Researcher: The target is a putative anti-sigma-B factor antagonist from Legionella, possibly a single domain of it. The starting design is an 85-residue helical minibinder.

Target: MKINAFKPSSEMTFSTVQVDRERLVKYVRETTGDVIKLDLSEVTHCDSAGLALLIEAKRLSTQRSKVCQVEDMPKAVHALAEFCGVDGILNKNEINPM

Starting binder: LEELYEELENLSDELEDLADEFFEEAEEGEEEEYLSFFYYIAFLHKYASRGPARERAEKNFGSEELKSILETEIEVAKEAIAALQ

A model of the two together, with the target as the first chain:
Amino acid sequence: MKINAFKPSSEMTFSTVQVDRERLVKYVRETTGDVIKLDLSEVTHCDSAGLALLIEAKRLSTQRSKVCQVEDMPKAVHALAEFCGVDGILNKNEINPM
Amino acid sequence: LEELYEELENLSDELEDLADEFFEEAEEGEEEEYLSFFYYIAFLHKYASRGPARERAEKNFGSEELKSILETEIEVAKEAIAALQ
């Protein structure tokens, strides 16, 4: 059995977010280690619903005393995070909203 | 460009108000969690429209790039509002 990162859909958008949220909740609940890894390497499209999913991932991890690590954030996600002013929060292991 | 930011902020207010109406009638658990995503979207749009984030975006993005982002996010807000109606 391998320890795997969570991979959202390649489109992190309003149309896909509820399915990905259900998958995320299950992943966080079933992960036995202290680290939740989000692998964004395959993400090609992102809107604010996708950012909300990332924020939820950090919140759920904190509720379970786990550290959430976001890996391989693509340009599309980074640009949108900058647009919304949350890029600092999403690049850290801790949530610190401004 | 000002018009797009104003529309996004207005839609974020509408989305938050609509989510509040559903929250007053929501059952605990499943419905509250469903609504949390709508609140996140609304808050992200409010943050995007506020001074520091907006000022940085206007400096960091070209006008056409920023317009494209705003138009996309306006459509997201409209989809979110429609989902709660």
């Amino acid at each position: 059995m391998k320890i795997n990162a969570f991979k959202p859909s390649s489109e992190m958008t309003f149309s896909t977010v509820q399915v990905d949220r259900e998958r995320l909740v299950k992943y966080v609940r079933e992960t036995t280690g202290d680290v939740i890894k989000l692998d964004l390497s395959e993400v090609t499209h992102c809107d604010s619903a996708g950012l909300a999913l990332l924020i939820e991932a950090k919140r759920l991890s904190t509720q379970r005393s786990k550290v959430c690590q976001v890996e391989d954030m693509p340009k599309a996600v980074h640009a949108l995070a900058e647009f919304c002013g949350v890029d600092g929060i999403l690049n850290k292991n801790e949530i610190n909203p401004m | 460009l000002e018009e797009l930011y104003e529309e996004l902020e207005n839609l974020s207010d509408e989305l938050e108000d609509l989510a509040d109406e559903f929250f007053e009638e929501a059952e605990e658990g499943e419905e509250e969690e469903y609504l949390s995503f709508f609140y996140y979207i609304a808050f992200l749009h409010k943050y995007a429209s506020r001074g520091p984030a907006r000022e940085r975006a206007e400096k960091n993005f070209g006008s056409e790039e920023l317009k494209s982002i705003l138009e996309t996010e306006i459509e997201v807000a409209k989809e979110a509002i429609a989902a709660l109606q």

Where is the site?

Modeller: On a mostly helical surface. Binder helix 2 runs from the target's Phe14, Gln18 and Arg21 across Ala52 and Glu56 to Cys84. Helix 4 meets the target's Phe14, Ser48 and Phe83, and helix 3 reaches Glu82 and Asp87. Every structure and outcome here is computed, not measured.

Researcher: Each trial changes the running best. How is binding affected by F37M?

Modeller: Positively, in the prediction, so this becomes the running best. In binder helix 2, Phe37 lies against the target's Val17, Arg21, Ala52, Leu53 and Glu56. Methionine trades Leu53 for Gln18, and binder Tyr34 gains a backbone hydrogen bond to Gln18. A flexible nonpolar chain may fit here better than a rigid ring.

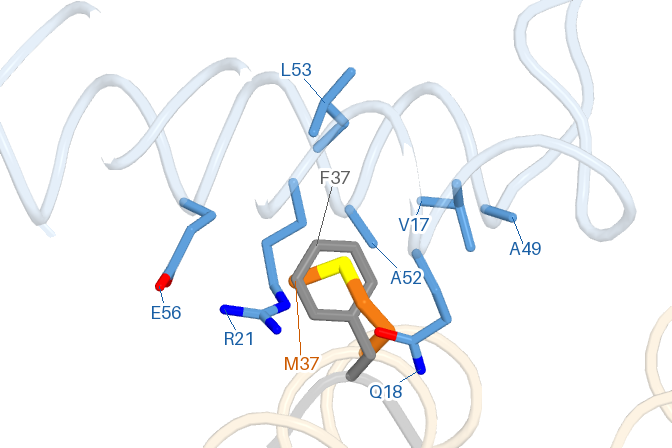
F37M, with the old side chain gray, the new one orange, and target residues including Val17, Gln18 and Ala52 blue. Only one of the repeated predictions is pictured each time, with dashes for its possible hydrogen bonds; the text counts only contacts that most of the models share.

Researcher: Would H45K+E79F make the binder better?

Modeller: Probably not; it looks far worse. Binder His45, in helix 2, hydrogen-bonds to the target's Ser48, and Glu79, in helix 4, rests against the target's Phe14. The variant has no reliably predicted placement, so I can't describe new contacts or say which change is responsible.

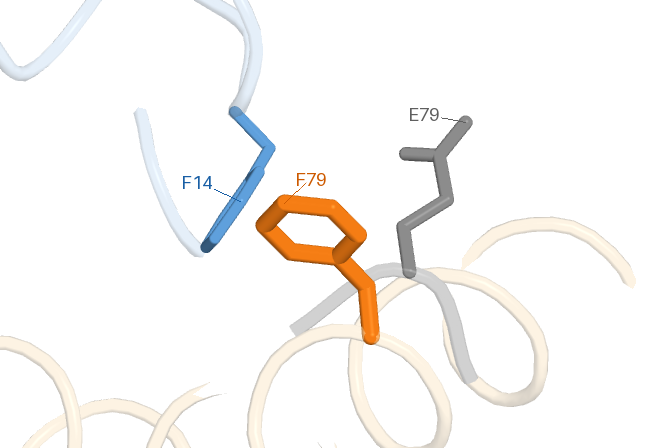
E79F beside the target's Phe14.

Researcher: Does E73D retain, exceed or fall short of the binding of the running best?

Modeller: It is predicted to fall short. From binder helix 4, Glu73 hydrogen-bonds to both the backbone and side chain of the target's Ser48 and touches Leu80. Aspartate only grazes them. It has the same charge but is one carbon shorter, which suggests that reach matters.

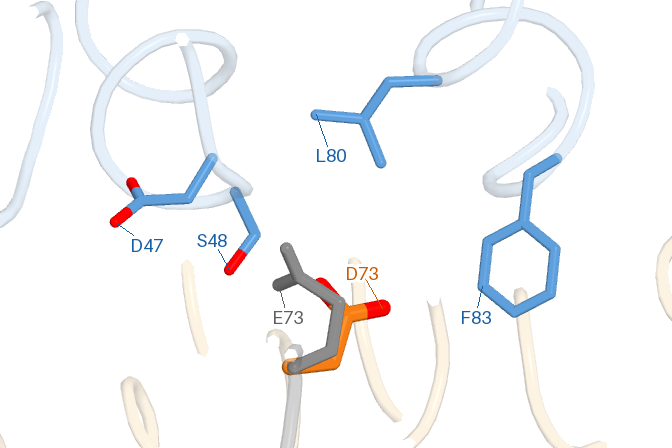
E73D with the target's Asp47, Ser48, Leu80 and Phe83.

Researcher: What does E79K do to binding?

Modeller: Little, as modelled, and it isn't kept. Lysine at binder position 79 leans on the target's Phe14 just as glutamate does. That contact probably uses the side chain's carbon stem, whichever charge is at the tip.

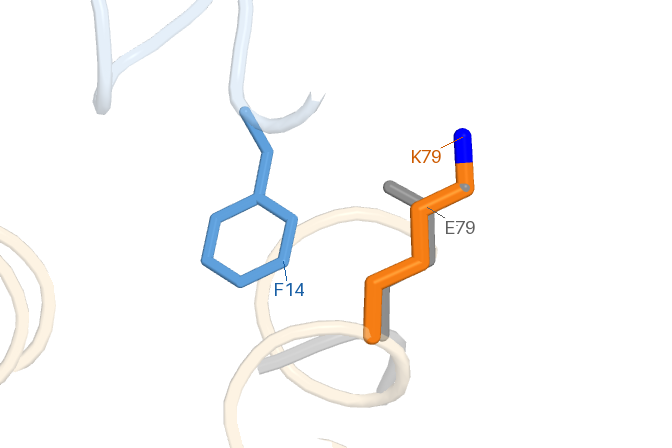
E79K next to the target's Phe14.

Researcher: Would I41P+A80V+A83L improve the binder?

Modeller: Probably not; the prediction is much worse. Binder Ile41, in helix 2, covers the target's Phe14 and Ala49, whereas proline touches only Ala52. In helix 4, Val80 and Leu83 meet Phe14 as the alanines do. Binder Tyr34 also loses the target's Gln18. Proline disrupts helices and is my main suspect, though the larger residues could contribute.

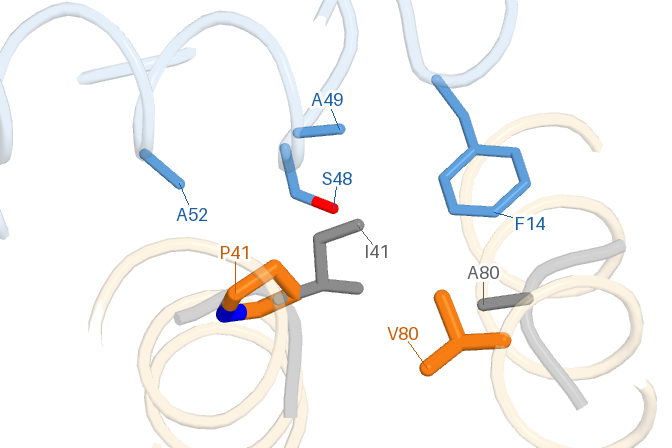
I41P and A80V near the target's Phe14, Ala49 and Ala52.

Researcher: Does M37K+Y40N match, beat or trail the running best?

Modeller: It trails in predicted binding. Lys37 gives up methionine's packing and merely brushes the target's Gln18. Binder Tyr40, also in helix 2, lies on the target's Ala52, Ile55 and Glu56 and hydrogen-bonds to Glu56 and Arg59; asparagine keeps only Ala52. Both changes strip away contact, so either could be costly.

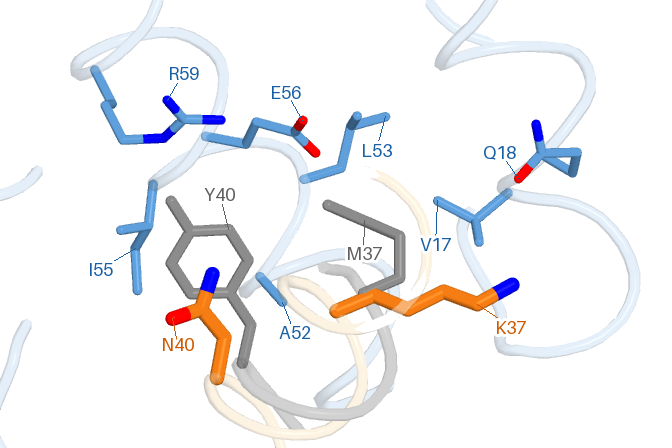
M37K and Y40N with target residues including Gln18, Ala52, Ile55 and Glu56.

Researcher: How does Y40R affect binding?

Modeller: It doesn't, really, in the prediction, so tyrosine stays. Binder Arg40 preserves the packing on the target's Ala52, Ile55 and Glu56, forms a salt bridge with Glu56 and hydrogen-bonds to the Ala52 backbone. But it also sits near the target's positive Arg59, and the gains and repulsion may cancel.

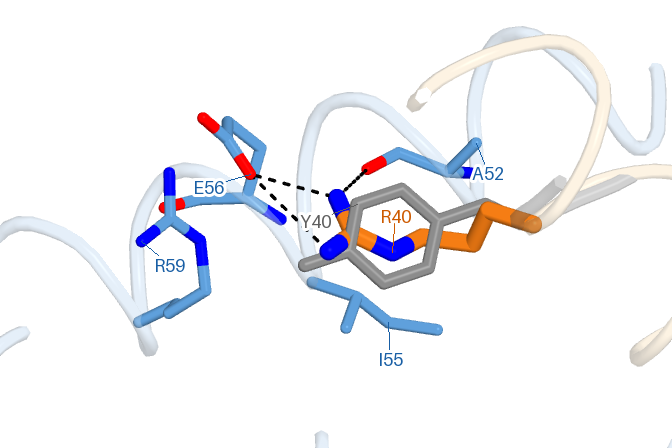
Y40R among the target's Ala52, Ile55, Glu56 and Arg59.

Researcher: Would F23Y+E25K+Y47N make a better binder?

Modeller: Probably, yes, and all three changes are carried forward. Binder positions 23 and 25, in helix 1, have no lasting target contact before or after. In helix 2, Tyr47 only skims the target's Cys84, while asparagine's short amide hydrogen-bonds to that residue's backbone. Binder Tyr5 loosens from the target's Phe83. The new bond is a plausible reason for the predicted gain, but Y47N isn't tested alone.

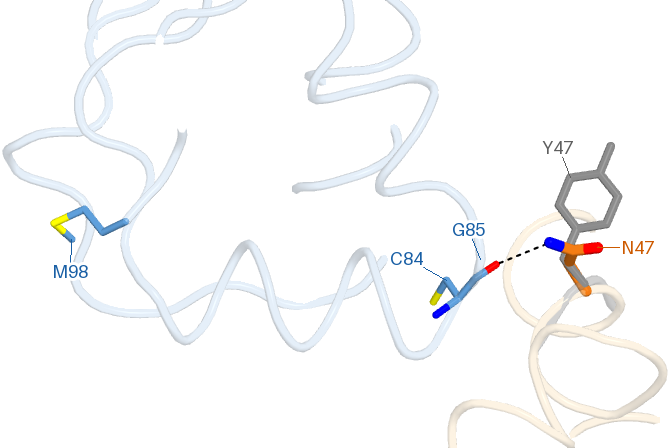
Y47N with the target's Cys84, Gly85 and Met98.

Researcher: Does F22G retain, exceed or fall short of the running best's binding?

Modeller: It falls short, as computed. Neither residue at this spot in binder helix 1 holds a contact with the target, and Met37 just shifts from the target's Val17 to Leu53. The contacts don't explain the loss; glycine may weaken the binder's own helix or core.

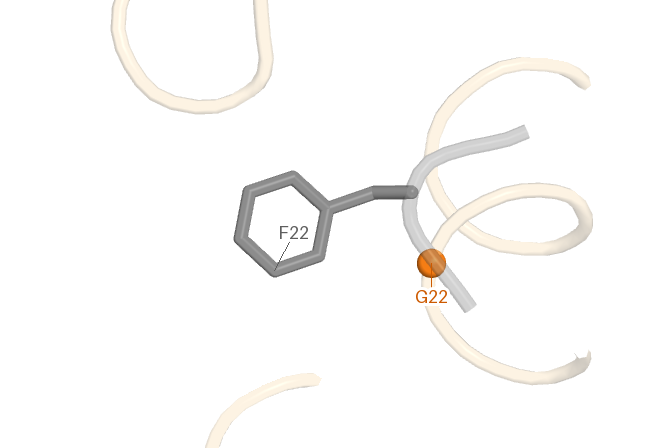
F22G, with no target residue near enough to draw.

Researcher: How is binding affected by M37Q?

Modeller: Negatively, by prediction. Glutamine makes only glancing contact with the target's Val17, Gln18 and Ala52, where methionine nestles in, and binder Tyr34 loses its hold on Gln18. The two are similar in size, so this patch seems to prefer a nonpolar residue, consistent with phenylalanine also packing there.

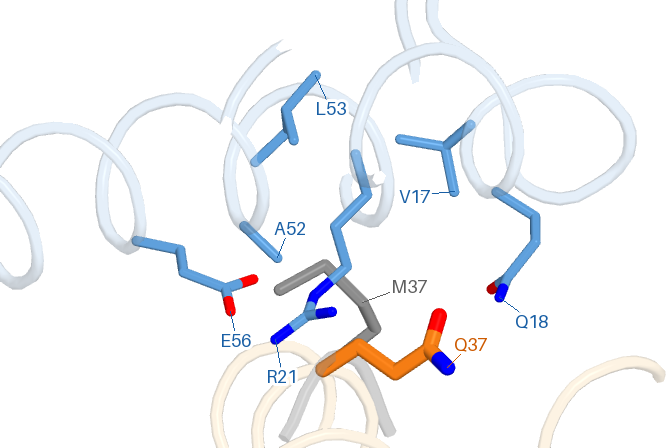
M37Q with target residues including Val17, Gln18, Arg21 and Ala52.

Researcher: Would E33D+L44I+H45F make the binder better?

Modeller: Probably not; it looks far worse. All three are in binder helix 2. Asp33 keeps glutamate's salt bridge with the target's Arg21. Leu44 touches the target's Ser48, Leu51, Ile55, Cys84 and Val86; isoleucine, which branches nearer the backbone, drops Ser48 and Val86 and picks up Ala52. Phe45 touches Ser48 but cannot form histidine's hydrogen bond. Both large setbacks involving His45 point to that bond, without isolating it.

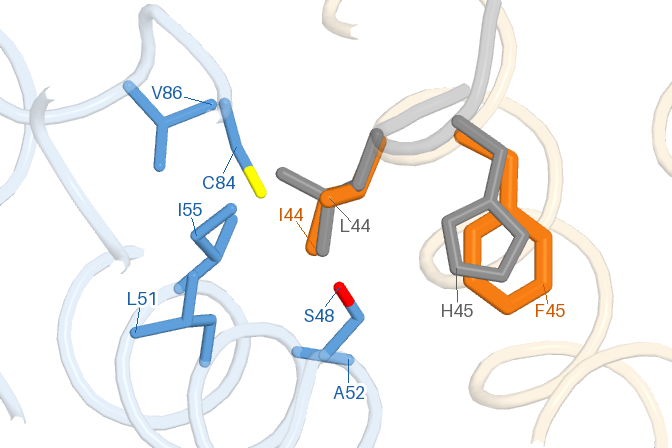
L44I and H45F with target residues including Ser48, Leu51, Cys84 and Val86.

Researcher: Does Y5L+N47Q match, beat or trail the running best?

Modeller: It is expected to trail. In binder helix 1, leucine loses Tyr5's faint contact with the target's Phe83. Gln47 touches the target's Cys84 without asparagine's backbone hydrogen bond, and binder Arg56 loses its salt bridge to the target's Asp87. The longer amide may be poorly placed, though Y5L could share the blame.

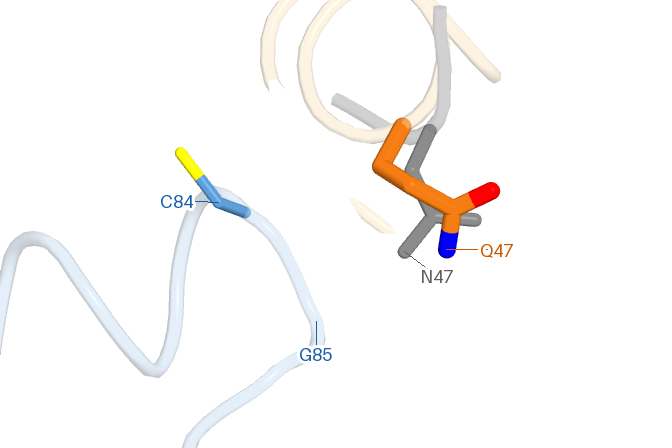
N47Q beside the target's Cys84 and Gly85.

Researcher: How does E79K affect binding on the present running best?

Modeller: Hardly at all in the prediction, and it is set aside. Either residue at binder position 79 rests on the target's Phe14, again suggesting indifference to charge.

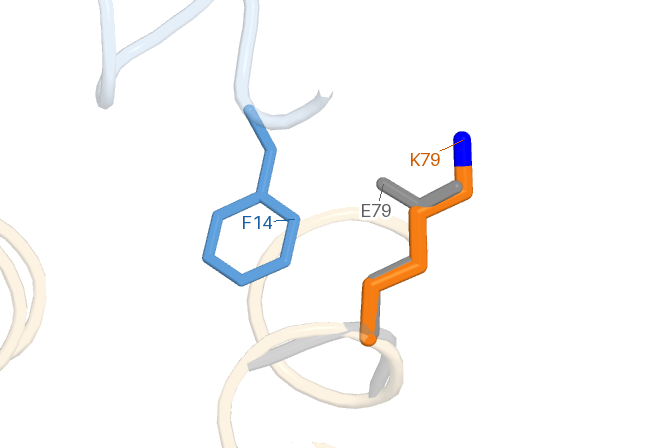
E79K against the target's Phe14.

Researcher: Would Y5Q+F61L+L66M improve the binder?

Modeller: Probably not; it looks worse. Binder Gln5 no longer reaches the target's Phe83. Leu61, in a loop, still touches the target's Ala79 and Phe83, and Met66, in helix 4, still touches Phe83. However, binder Ala48 leaves the target's Cys84, and Arg56 loses its hydrogen bond to the target's Glu82 backbone. Reshaping the pocket around Phe83 may displace these neighbours, but no single change can be blamed.

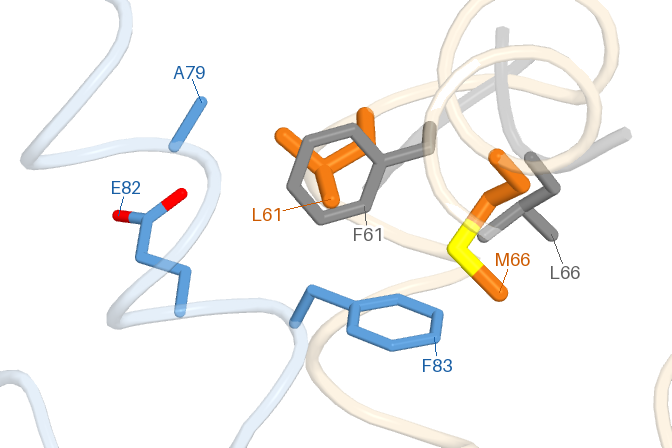
F61L and L66M around the target's Ala79, Glu82 and Phe83.

Researcher: Does A53V+A57L retain, exceed or fall short of the running best's binding?

Modeller: It falls short in the model. Both alanines, in binder helix 3, lightly touch the target's Phe83. Val53 still grazes it but leaves Cys84 and Gly85, while Leu57 presses on it. Binder Phe61 then loses Phe83, Ala48 loses Cys84, and Arg56 loses its bond to Glu82. The added bulk seems to crowd out existing contacts.

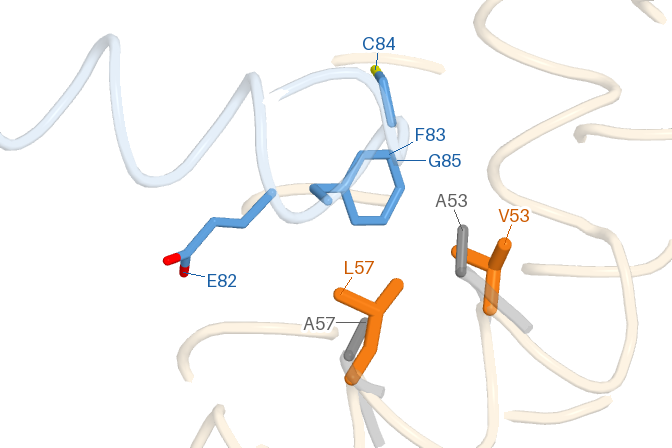
A53V and A57L near the target's Glu82, Phe83, Cys84 and Gly85.

Researcher: How is binding affected by S36R+E79K?

Modeller: Positively, as predicted, and both changes join the running best. Ser36, in binder helix 2, scarcely reaches the target's Arg21 and Glu56. Arginine is long enough to form a salt bridge with Glu56 and lie against the target's Arg59, despite their like charges. Binder Lys79 keeps the contact with the target's Phe14. Since E79K alone makes little difference on the same design, S36R probably supplies the gain.

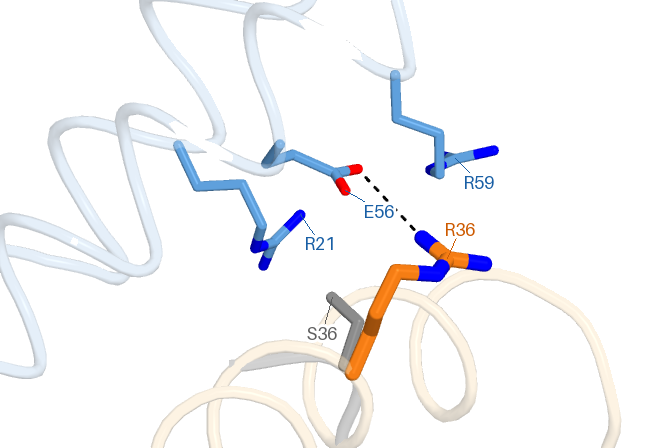
S36R with the target's Arg21, Glu56 and Arg59.

Researcher: Would A48I make the binder better?

Modeller: Probably not; it looks worse. At this position in binder helix 2, both residues touch the target's Phe83 and Cys84. With isoleucine, binder Ala57 gains contact with Phe83, but Arg56 loses its bond to the target's Glu82 and Glu73 slips off the target's Leu80. I infer that the space suits a small residue.

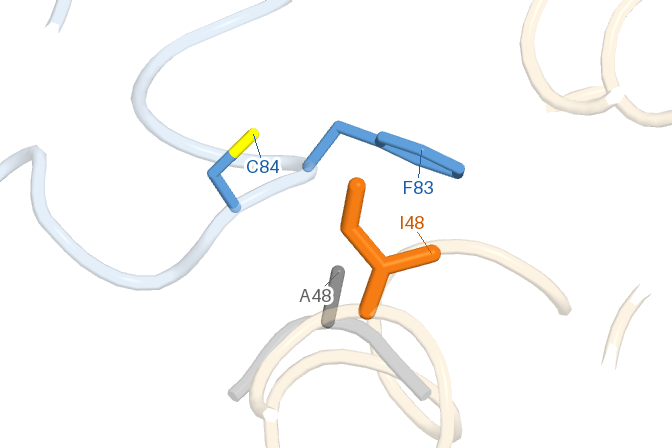
A48I against the target's Phe83 and Cys84.

Researcher: Does Y34E+M37Q+F61M match, beat or trail the running best?

Modeller: It trails in predicted binding. Glu34, in binder helix 2, loses tyrosine's packing and backbone hydrogen bond with the target's Gln18, and Gln37 again sits loosely. Met61 keeps phenylalanine's contacts with the target's Ala79 and Phe83. M37Q is unfavorable alone in an earlier trial and may account for this, leaving the other two uncertain.

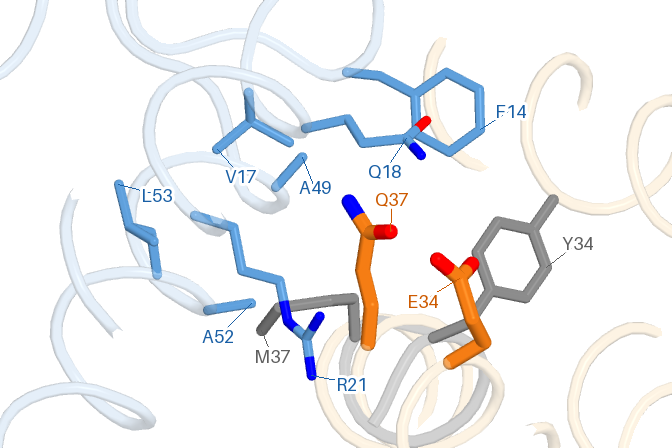
M37Q and Y34E with target residues including Val17, Gln18 and Ala52.

Researcher: Which design is best overall?

Modeller: The one carrying F23Y+E25K+S36R+F37M+Y47N+E79K. Its predicted binding is far better than the starting design's, and its interface is modelled with confidence.

Final binder: LEELYEELENLSDELEDLADEFYEKAEEGEEEEYLRMFYYIAFLHKNASRGPARERAEKNFGSEELKSILETEIEVAKKAIAALQ

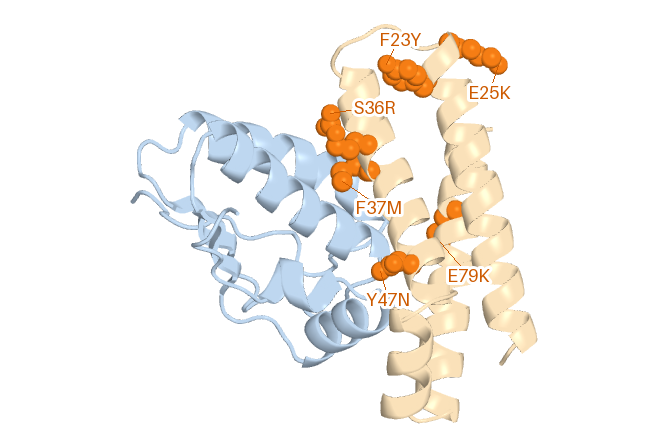
The final complex, with the target pale blue, the binder pale orange, and side chains that differ from the start as orange spheres.

Researcher: So what does this target want from a binder?

Modeller: The predictions favor a nonpolar face along helix 2: flexible Met37 against the target's Val17 and Ala52, Ile41 on Phe14, and Leu44 by Leu51 and Val86. Binder position 40 takes a large residue able to both pack and bond, tyrosine or arginine. The target's Phe83 is best left enclosed by binder Phe61, Leu66, Ile69 and Leu70, with small alanines at 48, 53 and 57.

They also favor polar groups with the right reach: binder Glu73 and probably His45 for the target's Ser48, Arg36 for Glu56, and probably Asn47 for the Cys84 backbone. Binder Arg56 loses its links to the target's Glu82 or Asp87 in several poorer variants, so these look worth preserving. Binder position 79 accepts either charge.

The changes to avoid, on these predictions, are a polar residue at binder position 37, a shorter acid at 73, extra bulk around the target's Phe83, and glycine or probably proline within the binder's helices. Much of the evidence for positions 41, 44, 45, 47, 53, 57, 61 and 66 comes from combined changes, so those preferences are less certain.